Student: The target is the chloroplast ATP synthase epsilon chain from Pavlovaceae.

Target sequence: MILSVIIIAPDRTFWQTEAEEAILPTTTGQIGILTGHAPLLASLDIGVLRVKSNGKWFPLVVIEGFAEVSDNKLTVVVNAAEQGSSINFDEAKSDLEKIPQISDESKSPKEKLSAIKLVKKIRARALAAELSLAIK

Starting minibinder sequence: QEEELEELLERLVEFFKIARRILQRLKKRLEDSDDDEEVEEIRREIKLLLRILGKFLKFFLRFVREQLAQ

The predicted pose of the binder on its target:
């Protein structure tokens, strides 16, 4: 049996595939999804979602959302998604050096929340790009 | 171009079906919860779902406006 995966984001990202496994960046930790998984609804953090298809892992950066599992179907709805293969690794790695400046403690509560999300995004993009290079 | 609009509409309909299921499950969790911290987390999740819905509508309306402006 195989897992049917659909990933949807408002920027017209639509990705549909059949997969052996998926790893979800939930707000409470990473969760692995295989065929036969019990029904699940999880909130997704900003992070790297991984889908294993035809023996290969395909990493995607996702920006907050939900994952629903039912009847061997994984449905992912997120604010945004970016394939790891589309990310320049050297640029993403260089962006990691900007994190100390972004985490300035003098920011307002709203600006601090935005900084936390930006840091998560920078880290996720670097990881996804690295994983995409390793798959080659 | 007409196929691109039809595909976008189909994806929007699919999203609304998914969002309705998620909202129903979040609403049930909210009704069943007696933990204040859990209630606040579920409310944040509902706000996130509504924000994603709003972004879908915004992108759809932007696409329609671009088609009318040709």
């Amino acid at each position: 049996m195989i897992l049917s995966v659909i990933i949807i984001a408002p920027d017209r990202t639509f990705w549909q595939t059949e997969a052996e496994e998926a790893i979800l960046p939930t707000t409470t930790g990473q969760i692995g999804i295989l065929t036969g998984h019990a029904p699940l609804l999880a909130s997704l953090d900003i992070g790297v979602l991984r889908v294993k298809s035809n023996g290969k892992w395909f990493p995607l950066v996702v920006i907050e959302g939900f994952a629903e599992v039912s009847d061997n179907k994984l449905t992912v709805v997120v604010n945004a998604a970016e394939q790891g293969s589309s990310i320049n690794f050297d640029e993403a790695k260089s962006d990691l050096e900007k994190i100390p400046q972004i985490s300035d403690e003098s920011k307002s509560p709203k600006e601090k929340l935005s900084a936390i999300k930006l840091v998560k995004k920078i880290r996720a993009r670097a990881l996804a790009a690295e994983l995409s290079l390793a798959i080659k | 171009q007409e196929e691109e609009l039809e595909e976008l509409l189909e994806r929007l309909v699919e999203f609304f079906k998914i969002a309705r299921r998620i909202l129903q499950r979040l609403k049930k969790r909210l009704e069943d919860s007696d933990d204040d911290e859990e209630v606040e987390e579920i409310r944040r999740e509902i706000k996130l779902l509504l924000r994603i819905l709003g972004k879908f509508l915004k992108f759809f309306l932007r696409f329609v406006r671009e088609q009318l402006a040709q």

Tutor: All structures and outcomes here are computed rather than measured, with each mutation's effect inferred from how a structure prediction model rates the interface.

Student: The first design has Leu8Asp and Leu48Tyr. In the binder's first helix, Leu8 grazes target Arg12, and in its second, Leu48 rests on target Glu64, Gly65 and Phe66. What happens?

Tutor: It underperforms the starting design badly in silico, and the model cannot place it reliably. Tyrosine may be too bulky to lie against the backbone at target Gly65, though the new aspartate could also contribute.

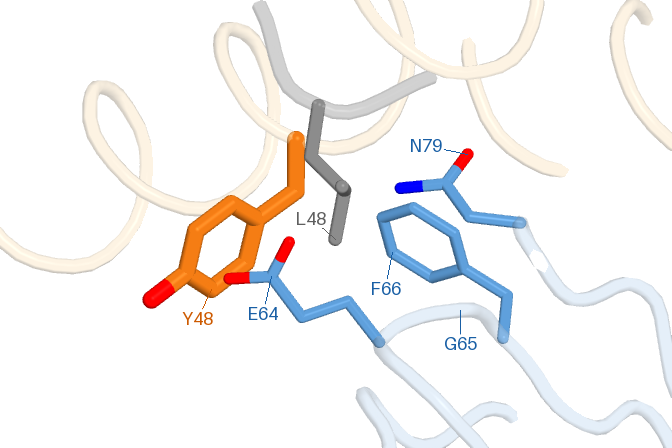
Leu48Tyr near target Glu64, Gly65 and Phe66, with the old side chain gray, the new one orange and target residues blue. Dashes in these pictures mark polar contacts in a single prediction; the text goes by what most predictions agree on, which may be fewer bonds.

Student: What about Leu8Phe, Leu49Val and Lys55Arg? Besides Leu8's light contact, the binder's second helix has Leu49 on target Phe66 and Lys55 on target Pro10.

Tutor: Computed binding goes down. Binder Phe8 only brushes target Pro10, Val49 keeps target Phe66, and Arg55 adds hydrogen bonding to target Asn79. However, binder Arg25 loses its salt bridge to target Glu68, and other contacts rearrange. An added hydrogen bond does not guarantee a better overall fit.

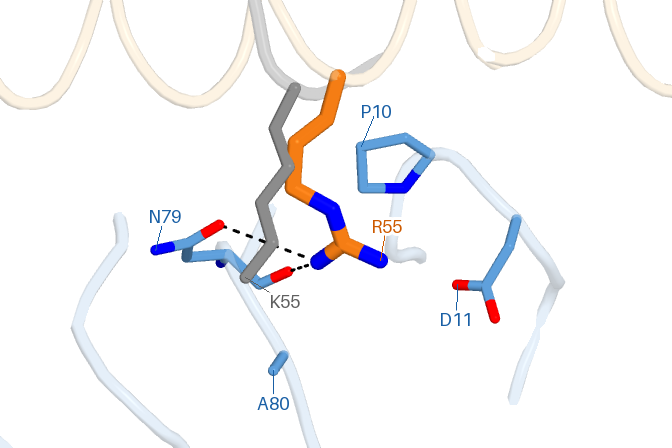
Lys55Arg beside target Pro10 and Asn79.

Student: Next come Glu14Asp, Ile22Val and Arg25Gln, all in the first helix. Glu14 skims target Ile8, Ile22 sits on target Leu41 and Phe66, and Arg25 lies on Leu41 while pairing with target Glu68.

Tutor: This is far inferior to the start by the score. Asp14 makes only glancing contacts and Val22 keeps the same partners. Neutral Gln25 still touches target Leu41 but cannot form the salt bridge, and binder Leu26 leaves target Leu41 and Phe66. Shortening several side chains together may loosen this helix's grip.

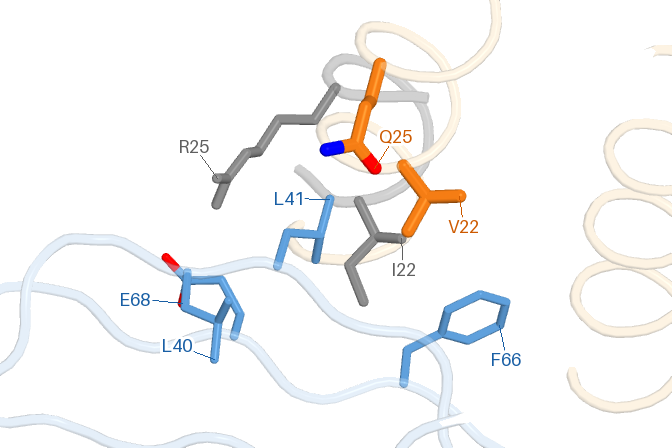
Ile22Val and Arg25Gln near target Leu41, Phe66 and Glu68.

Student: And Ile22Met with Leu49Gln? The original residues reach target Phe66 from different helices.

Tutor: The modelled interface deteriorates sharply, leaving no trustworthy binding position. Glutamine brings a polar amide to a hydrophobic patch, and methionine is longer and more flexible than isoleucine. Either might disturb the packing around that ring.

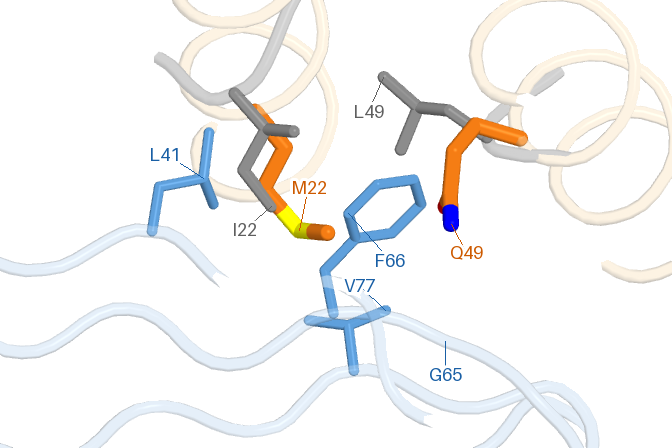
Ile22Met and Leu49Gln with target Leu41 and Phe66.

Student: How do Arg11Val and Arg25Gly fare? In the first helix, Arg11 hydrogen bonds to the backbone of target Arg12 and leans on target Phe14. Arg25 has its contacts with target Leu41 and Glu68.

Tutor: The design is predicted to bind much more weakly, with its placement uncertain. Neither replacement has arginine's reach or side-chain hydrogen bonding, and glycine tends to destabilize helices, so there are several plausible causes.

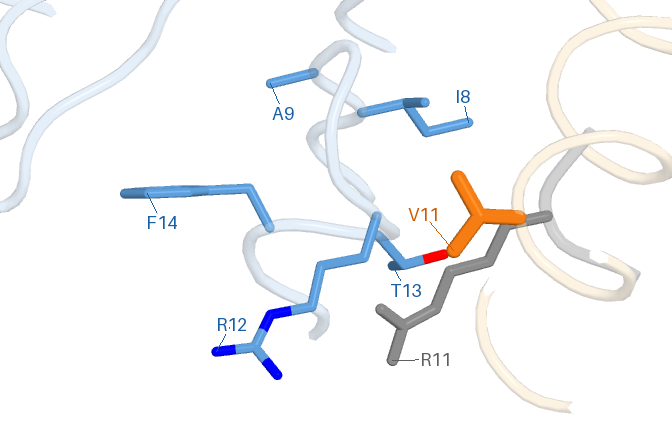
Arg11Val near target Arg12 and Phe14.

Student: Suppose those arginines change through Arg11Gln and Arg25Ala, along with Ile52Val. In the second helix, Ile52 contacts target Phe66, Val78 and Asn79.

Tutor: Computed binding drops steeply, and no convincing complex emerges. Alanine suits a helix, so glycine's flexibility cannot explain this result. Losing both arginines is the common feature with the previous design, although the valine's effect is not separable here.

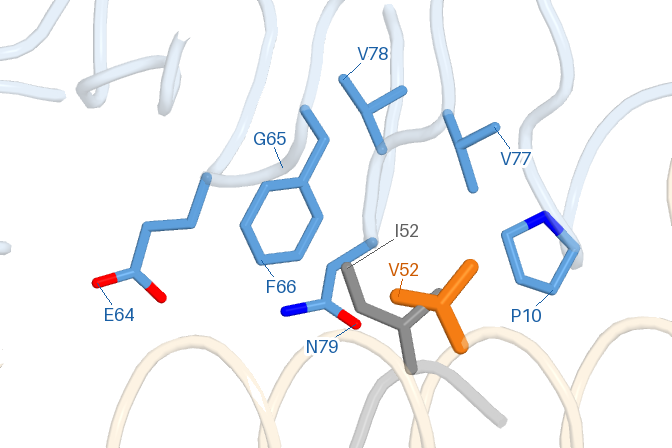
Ile52Val among target Phe66, Val78 and Asn79.

Student: What of Phe15Val, Arg44Glu and Phe56His? Phe15, in the first helix, rests on target Val77. In the second, Arg44 has no persistent target contact, and Phe56 covers target Ile8, Ala9 and Pro10.

Tutor: It is about level with the start by the score, so the start remains the best design so far. Val15 touches target Ile8 and Val77, while Glu44 stays clear. His56 keeps the old ring's partners, adds target Val77 and hydrogen bonds to the backbone of target Val78. Binder Ile18 and Ala19 reach target Phe66, but losses elsewhere, including Arg25's salt bridge, may offset these gains.

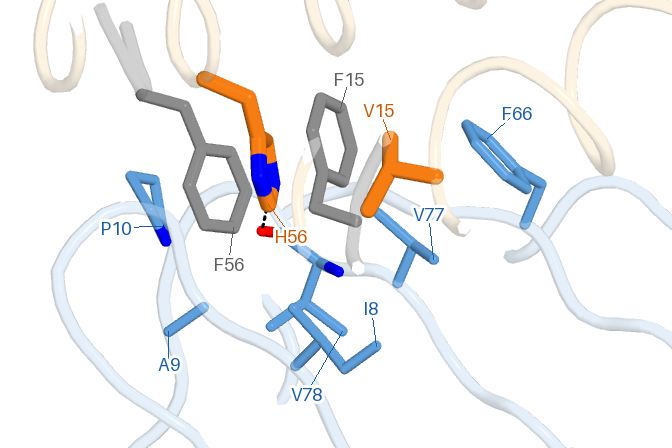
Phe56His and Phe15Val near target Ile8, Pro10, Val77 and Val78.

Student: Now Glu14Val, Ile52Val and Phe56His. The old residues are the glutamate skimming target Ile8, the isoleucine by target Phe66 and the ring over target Pro10.

Tutor: This combination underperforms the start in silico. Val14 settles on target Ile8 and His56 again bonds to the target backbone, but Val52 only grazes its neighbours. Binder Leu26 disengages, and Arg25 loses its salt bridge. The smaller valine at 52 may be poorly seated in this setting.

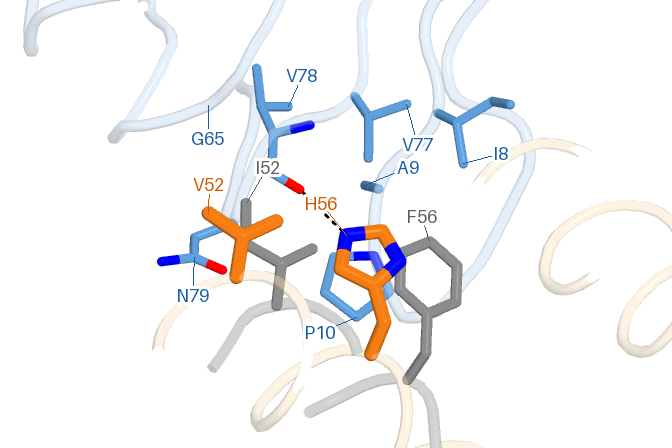
Phe56His and Ile52Val near target Pro10, Val77, Val78 and Asn79.

Student: What happens with Glu4Pro, Arg51Lys and Phe56Pro? Glu4, early in the first helix, forms a salt bridge with target Arg12. Arg51, in the second, forms one with target Glu64 and lies near the like-charged target Lys117. Phe56 spans target Ile8 to Pro10.

Tutor: There is a large fall in computed binding. Pro4 and Lys51 hold no lasting target contacts, so both salt bridges vanish, and Pro56 retains only target Pro10. Proline also lacks the backbone hydrogen that a helix needs, which may compound the loss.

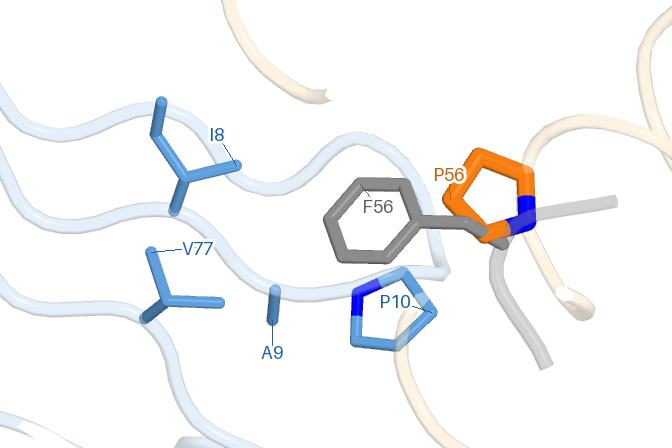
Phe56Pro beside target Ile8, Ala9 and Pro10.

Student: Consider Arg29Trp and Ile52Phe. Arg29, late in the first helix, lies against target Leu41 and hydrogen bonds to its backbone. Ile52 sits among target Phe66, Val78 and Asn79.

Tutor: The pair is greatly inferior by the score, and the model finds no dependable arrangement. A phenyl ring may not fit the space at binder position 52, while tryptophan could struggle to reproduce arginine's backbone bond.

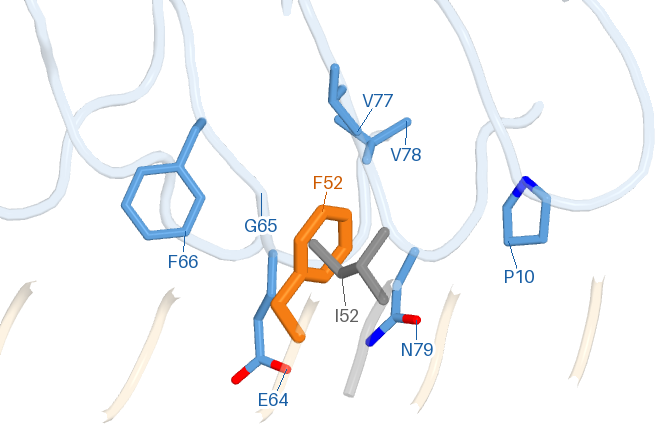
Ile52Phe among target Phe66, Val78 and Asn79.

Student: And Phe15Val with Ile52Val? That trims the residue on target Val77 and the one beside target Phe66.

Tutor: The modelled interface improves, making this the best design so far, and both mutations carry forward. Val15 keeps target Val77, and Val52 contacts target Glu64, Phe66 and Asn79. Binder Ile18 gains target Phe66 and Glu68, and binder Phe56 gains Val77. Arg25's salt bridge disappears, so it is apparently dispensable here. Neither valine brought a gain in its earlier combinations, but together they may let the helices settle closer to the target's strands.

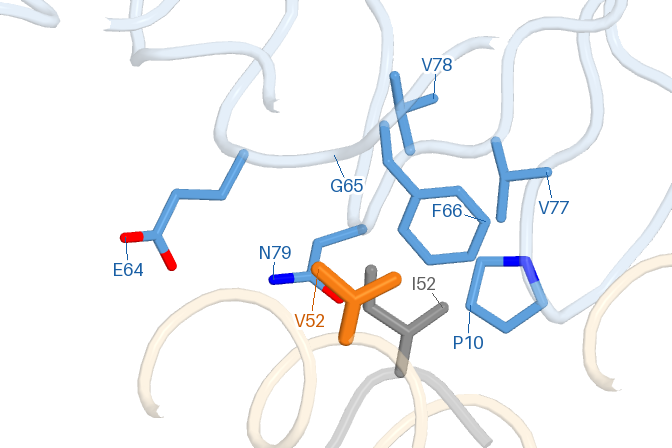
Ile52Val near target Glu64, Phe66 and Asn79.

Student: On that background, what do Asp32Glu, Leu49Val and Lys58Ala do? Asp32 in the first helix and Lys58 in the second have no stable target contacts, while Leu49 touches target Phe66.

Tutor: The design is predicted to bind more tightly, so all three are kept in the new best design so far. Val49 stays on target Phe66, and Glu32 and Ala58 remain off the interface. The contacts do not explain the gain, though glutamate and alanine both favor helices.

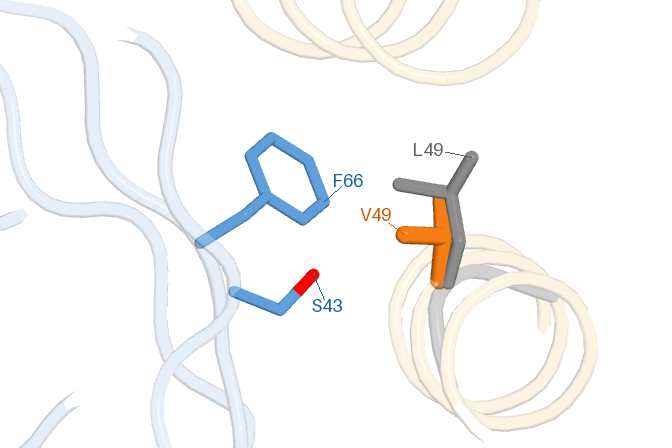
Leu49Val near target Ser43 and Phe66.

Student: Next are Arg11Ile and Phe56Met. Arg11 now lies on target Ile8 and Arg12, and Phe56 on target Ile8, Ala9, Pro10 and Val77.

Tutor: It underperforms the best design so far by a wide margin in silico, and the binder shifts position. Ile11 scarcely reaches target Ile8, and Met56 keeps only target Pro10. Binder Glu14 also loses a salt bridge it had with target Lys73. Hydrophobicity alone seems insufficient here without arginine's reach and a ring's flat face.

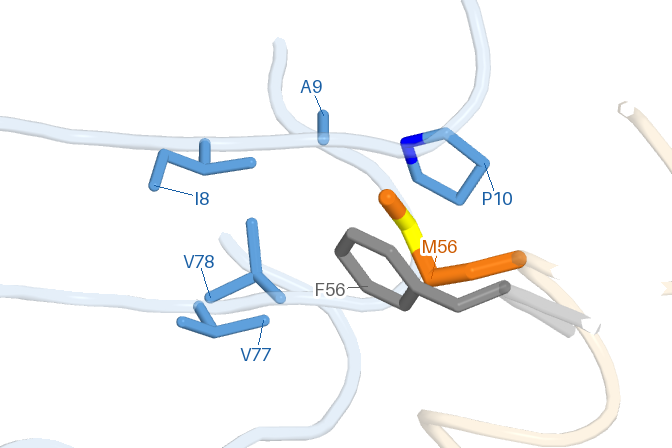
Phe56Met near target Ile8, Pro10 and Val77.

Student: How about Leu8Lys, Ile22Val and Phe56His? Leu8 now brushes target Pro10, Ile22 rests on target Leu41 and Phe66, and Phe56 has the contacts just described.

Tutor: Computed binding goes up, and all three join the best design so far. Lys8 lightly touches target Asp11, and Val22 keeps its predecessor's partners. His56 preserves the ring packing and hydrogen bonds to the backbone of target Val78. Binder Val15 gains target Ile8, and Val52 gains target Val77 and Val78. Histidine plausibly suits a site offering both nonpolar surface and polar backbone, but it did not help in earlier combinations and cannot take sole credit.

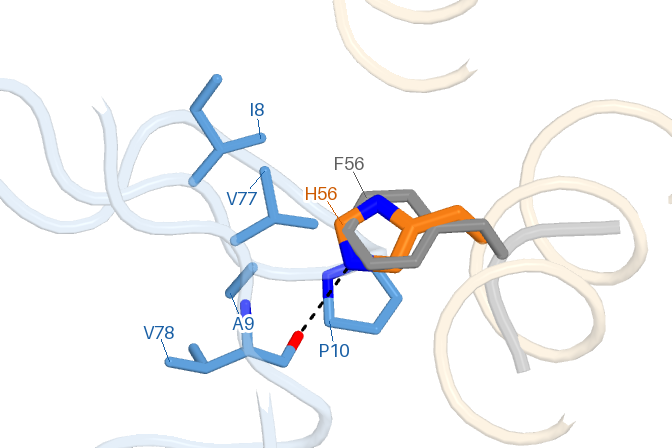
Phe56His with target Ile8, Pro10, Val77 and Val78.

Student: What follows from Arg11Gln, Glu45Arg and Lys55Ala? Arg11 rests on target Ile8. In the second helix, Glu45 hydrogen bonds to target Thr27 and Ser43, while Lys55 lies along target Pro10 and Asn79, bonding to the latter's backbone.

Tutor: Weaker binding is predicted than for the best design so far. Gln11 keeps target Ile8 and adds a hydrogen bond to target Thr13. But Arg45 touches target Ser43 without the hydrogen bonds, and Ala55 hardly reaches its neighbours. Those losses probably outweigh the addition.

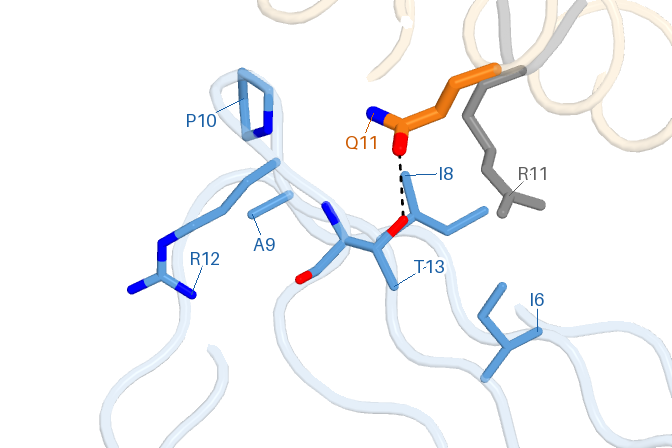
Arg11Gln near target Ile8 and Thr13.

Student: And Ala19Glu, Glu45Arg and Lys55Gln? Ala19, in the first helix, sits against target Phe66, while Glu45 and Lys55 make those same hydrogen bonds.

Tutor: The modelled interface deteriorates severely, with no reliable placement. Glu19 would press a charge against a hydrophobic ring, and Arg45 replaces a good acceptor for the target's hydroxyl groups with a donor. Both are plausible causes, and Gln55 may contribute.

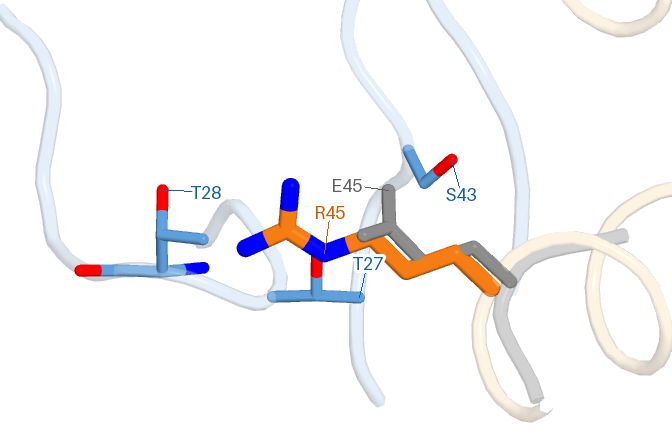
Glu45Arg near target Thr27 and Ser43.

Student: What about Glu2Lys and Phe16Leu in the first helix, with Asp34Glu in the connecting loop? None of the old residues consistently touches the target.

Tutor: Computed binding is essentially unchanged, and the mutations are not kept. The replacements also stay off the target, which probably explains the tolerance.

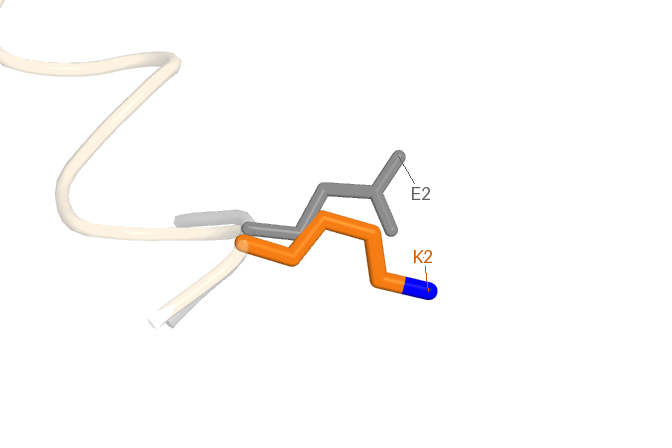
Glu2Lys, with no target residue close enough to draw.

Student: Then Glu37Ala and Glu41Gln, early in the second helix? Glu37 has no regular contact, and binder Glu41 just grazes target Thr27.

Tutor: It performs much like the best design so far in silico and does not replace it. Ala37 stays clear and Gln41 grazes the same threonine, so these peripheral charges appear to matter little.

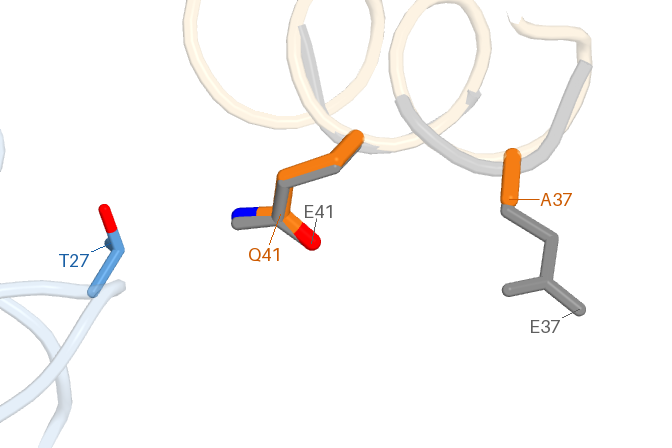
Glu41Gln and Glu37Ala, shown with target Thr27.

Student: How do Arg11Phe and Glu45Asp compare? Arg11 contacts target Ile8, and Glu45 bonds to target Thr27 and Ser43.

Tutor: They are inferior to the best design so far by the score. Phe11 lies on target Ile8 and Phe14. Asp45 touches both of its predecessor's partners but hydrogen bonds only to target Thr27. The shorter acid may be unable to bridge both hydroxyls, though losing the arginine could matter too.

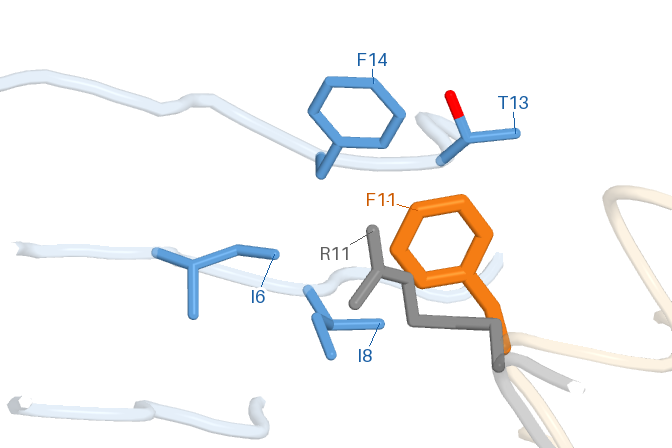
Arg11Phe near target Ile8 and Phe14.

Student: Which design is best overall?

Tutor: The one carrying Leu8Lys, Phe15Val, Ile22Val, Asp32Glu, Leu49Val, Ile52Val, Phe56His and Lys58Ala. It far outperforms the start in silico, with a confidently predicted interface.

Final sequence: QEEELEEKLERLVEVFKIARRVLQRLKKRLEESDDDEEVEEIRREIKLVLRVLGKHLAFFLRFVREQLAQ

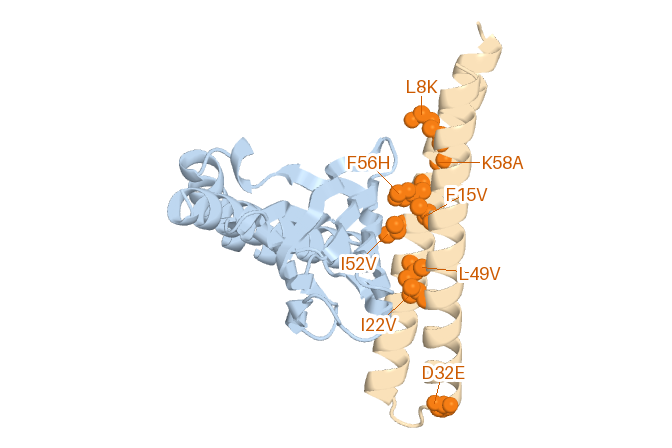
The whole final complex, with the target pale blue, the binder pale orange and side chains that differ from the start as orange spheres.

Student: So what does this target want from a binder?

Tutor: The predictions favor compact hydrophobic side chains against the target's strands. Binder Ile18, Ala19, Val22, Val49 and Val52 surround target Phe66, Val15 meets target Ile8 and Val77, and Leu48 lies over target Gly65. At binder position 56 they favor a ring, with histidine also reaching the backbone of target Val78, while binder Phe59 covers target Pro10.

Around that core, the favored design has long polar side chains. Binder Glu45 bonds to target Thr27 and Ser43, and Lys55 to target Asn79. Binder Glu14, Arg21 and Arg51 pair with target Lys73, Glu68 and Glu64, respectively. Binder Arg11 and Arg25 lie on target Ile8 and Leu41, and every design replacing either fared worse in prediction.

The predictions argue against large aromatics at binder positions 48 and 52, polar or charged residues at 19 and 49, replacing Glu45, and putting proline or glycine within the helices. Since every design changed several residues, these preferences are inferences about combinations, and a mutation that disappoints in one setting can belong to a better design in another.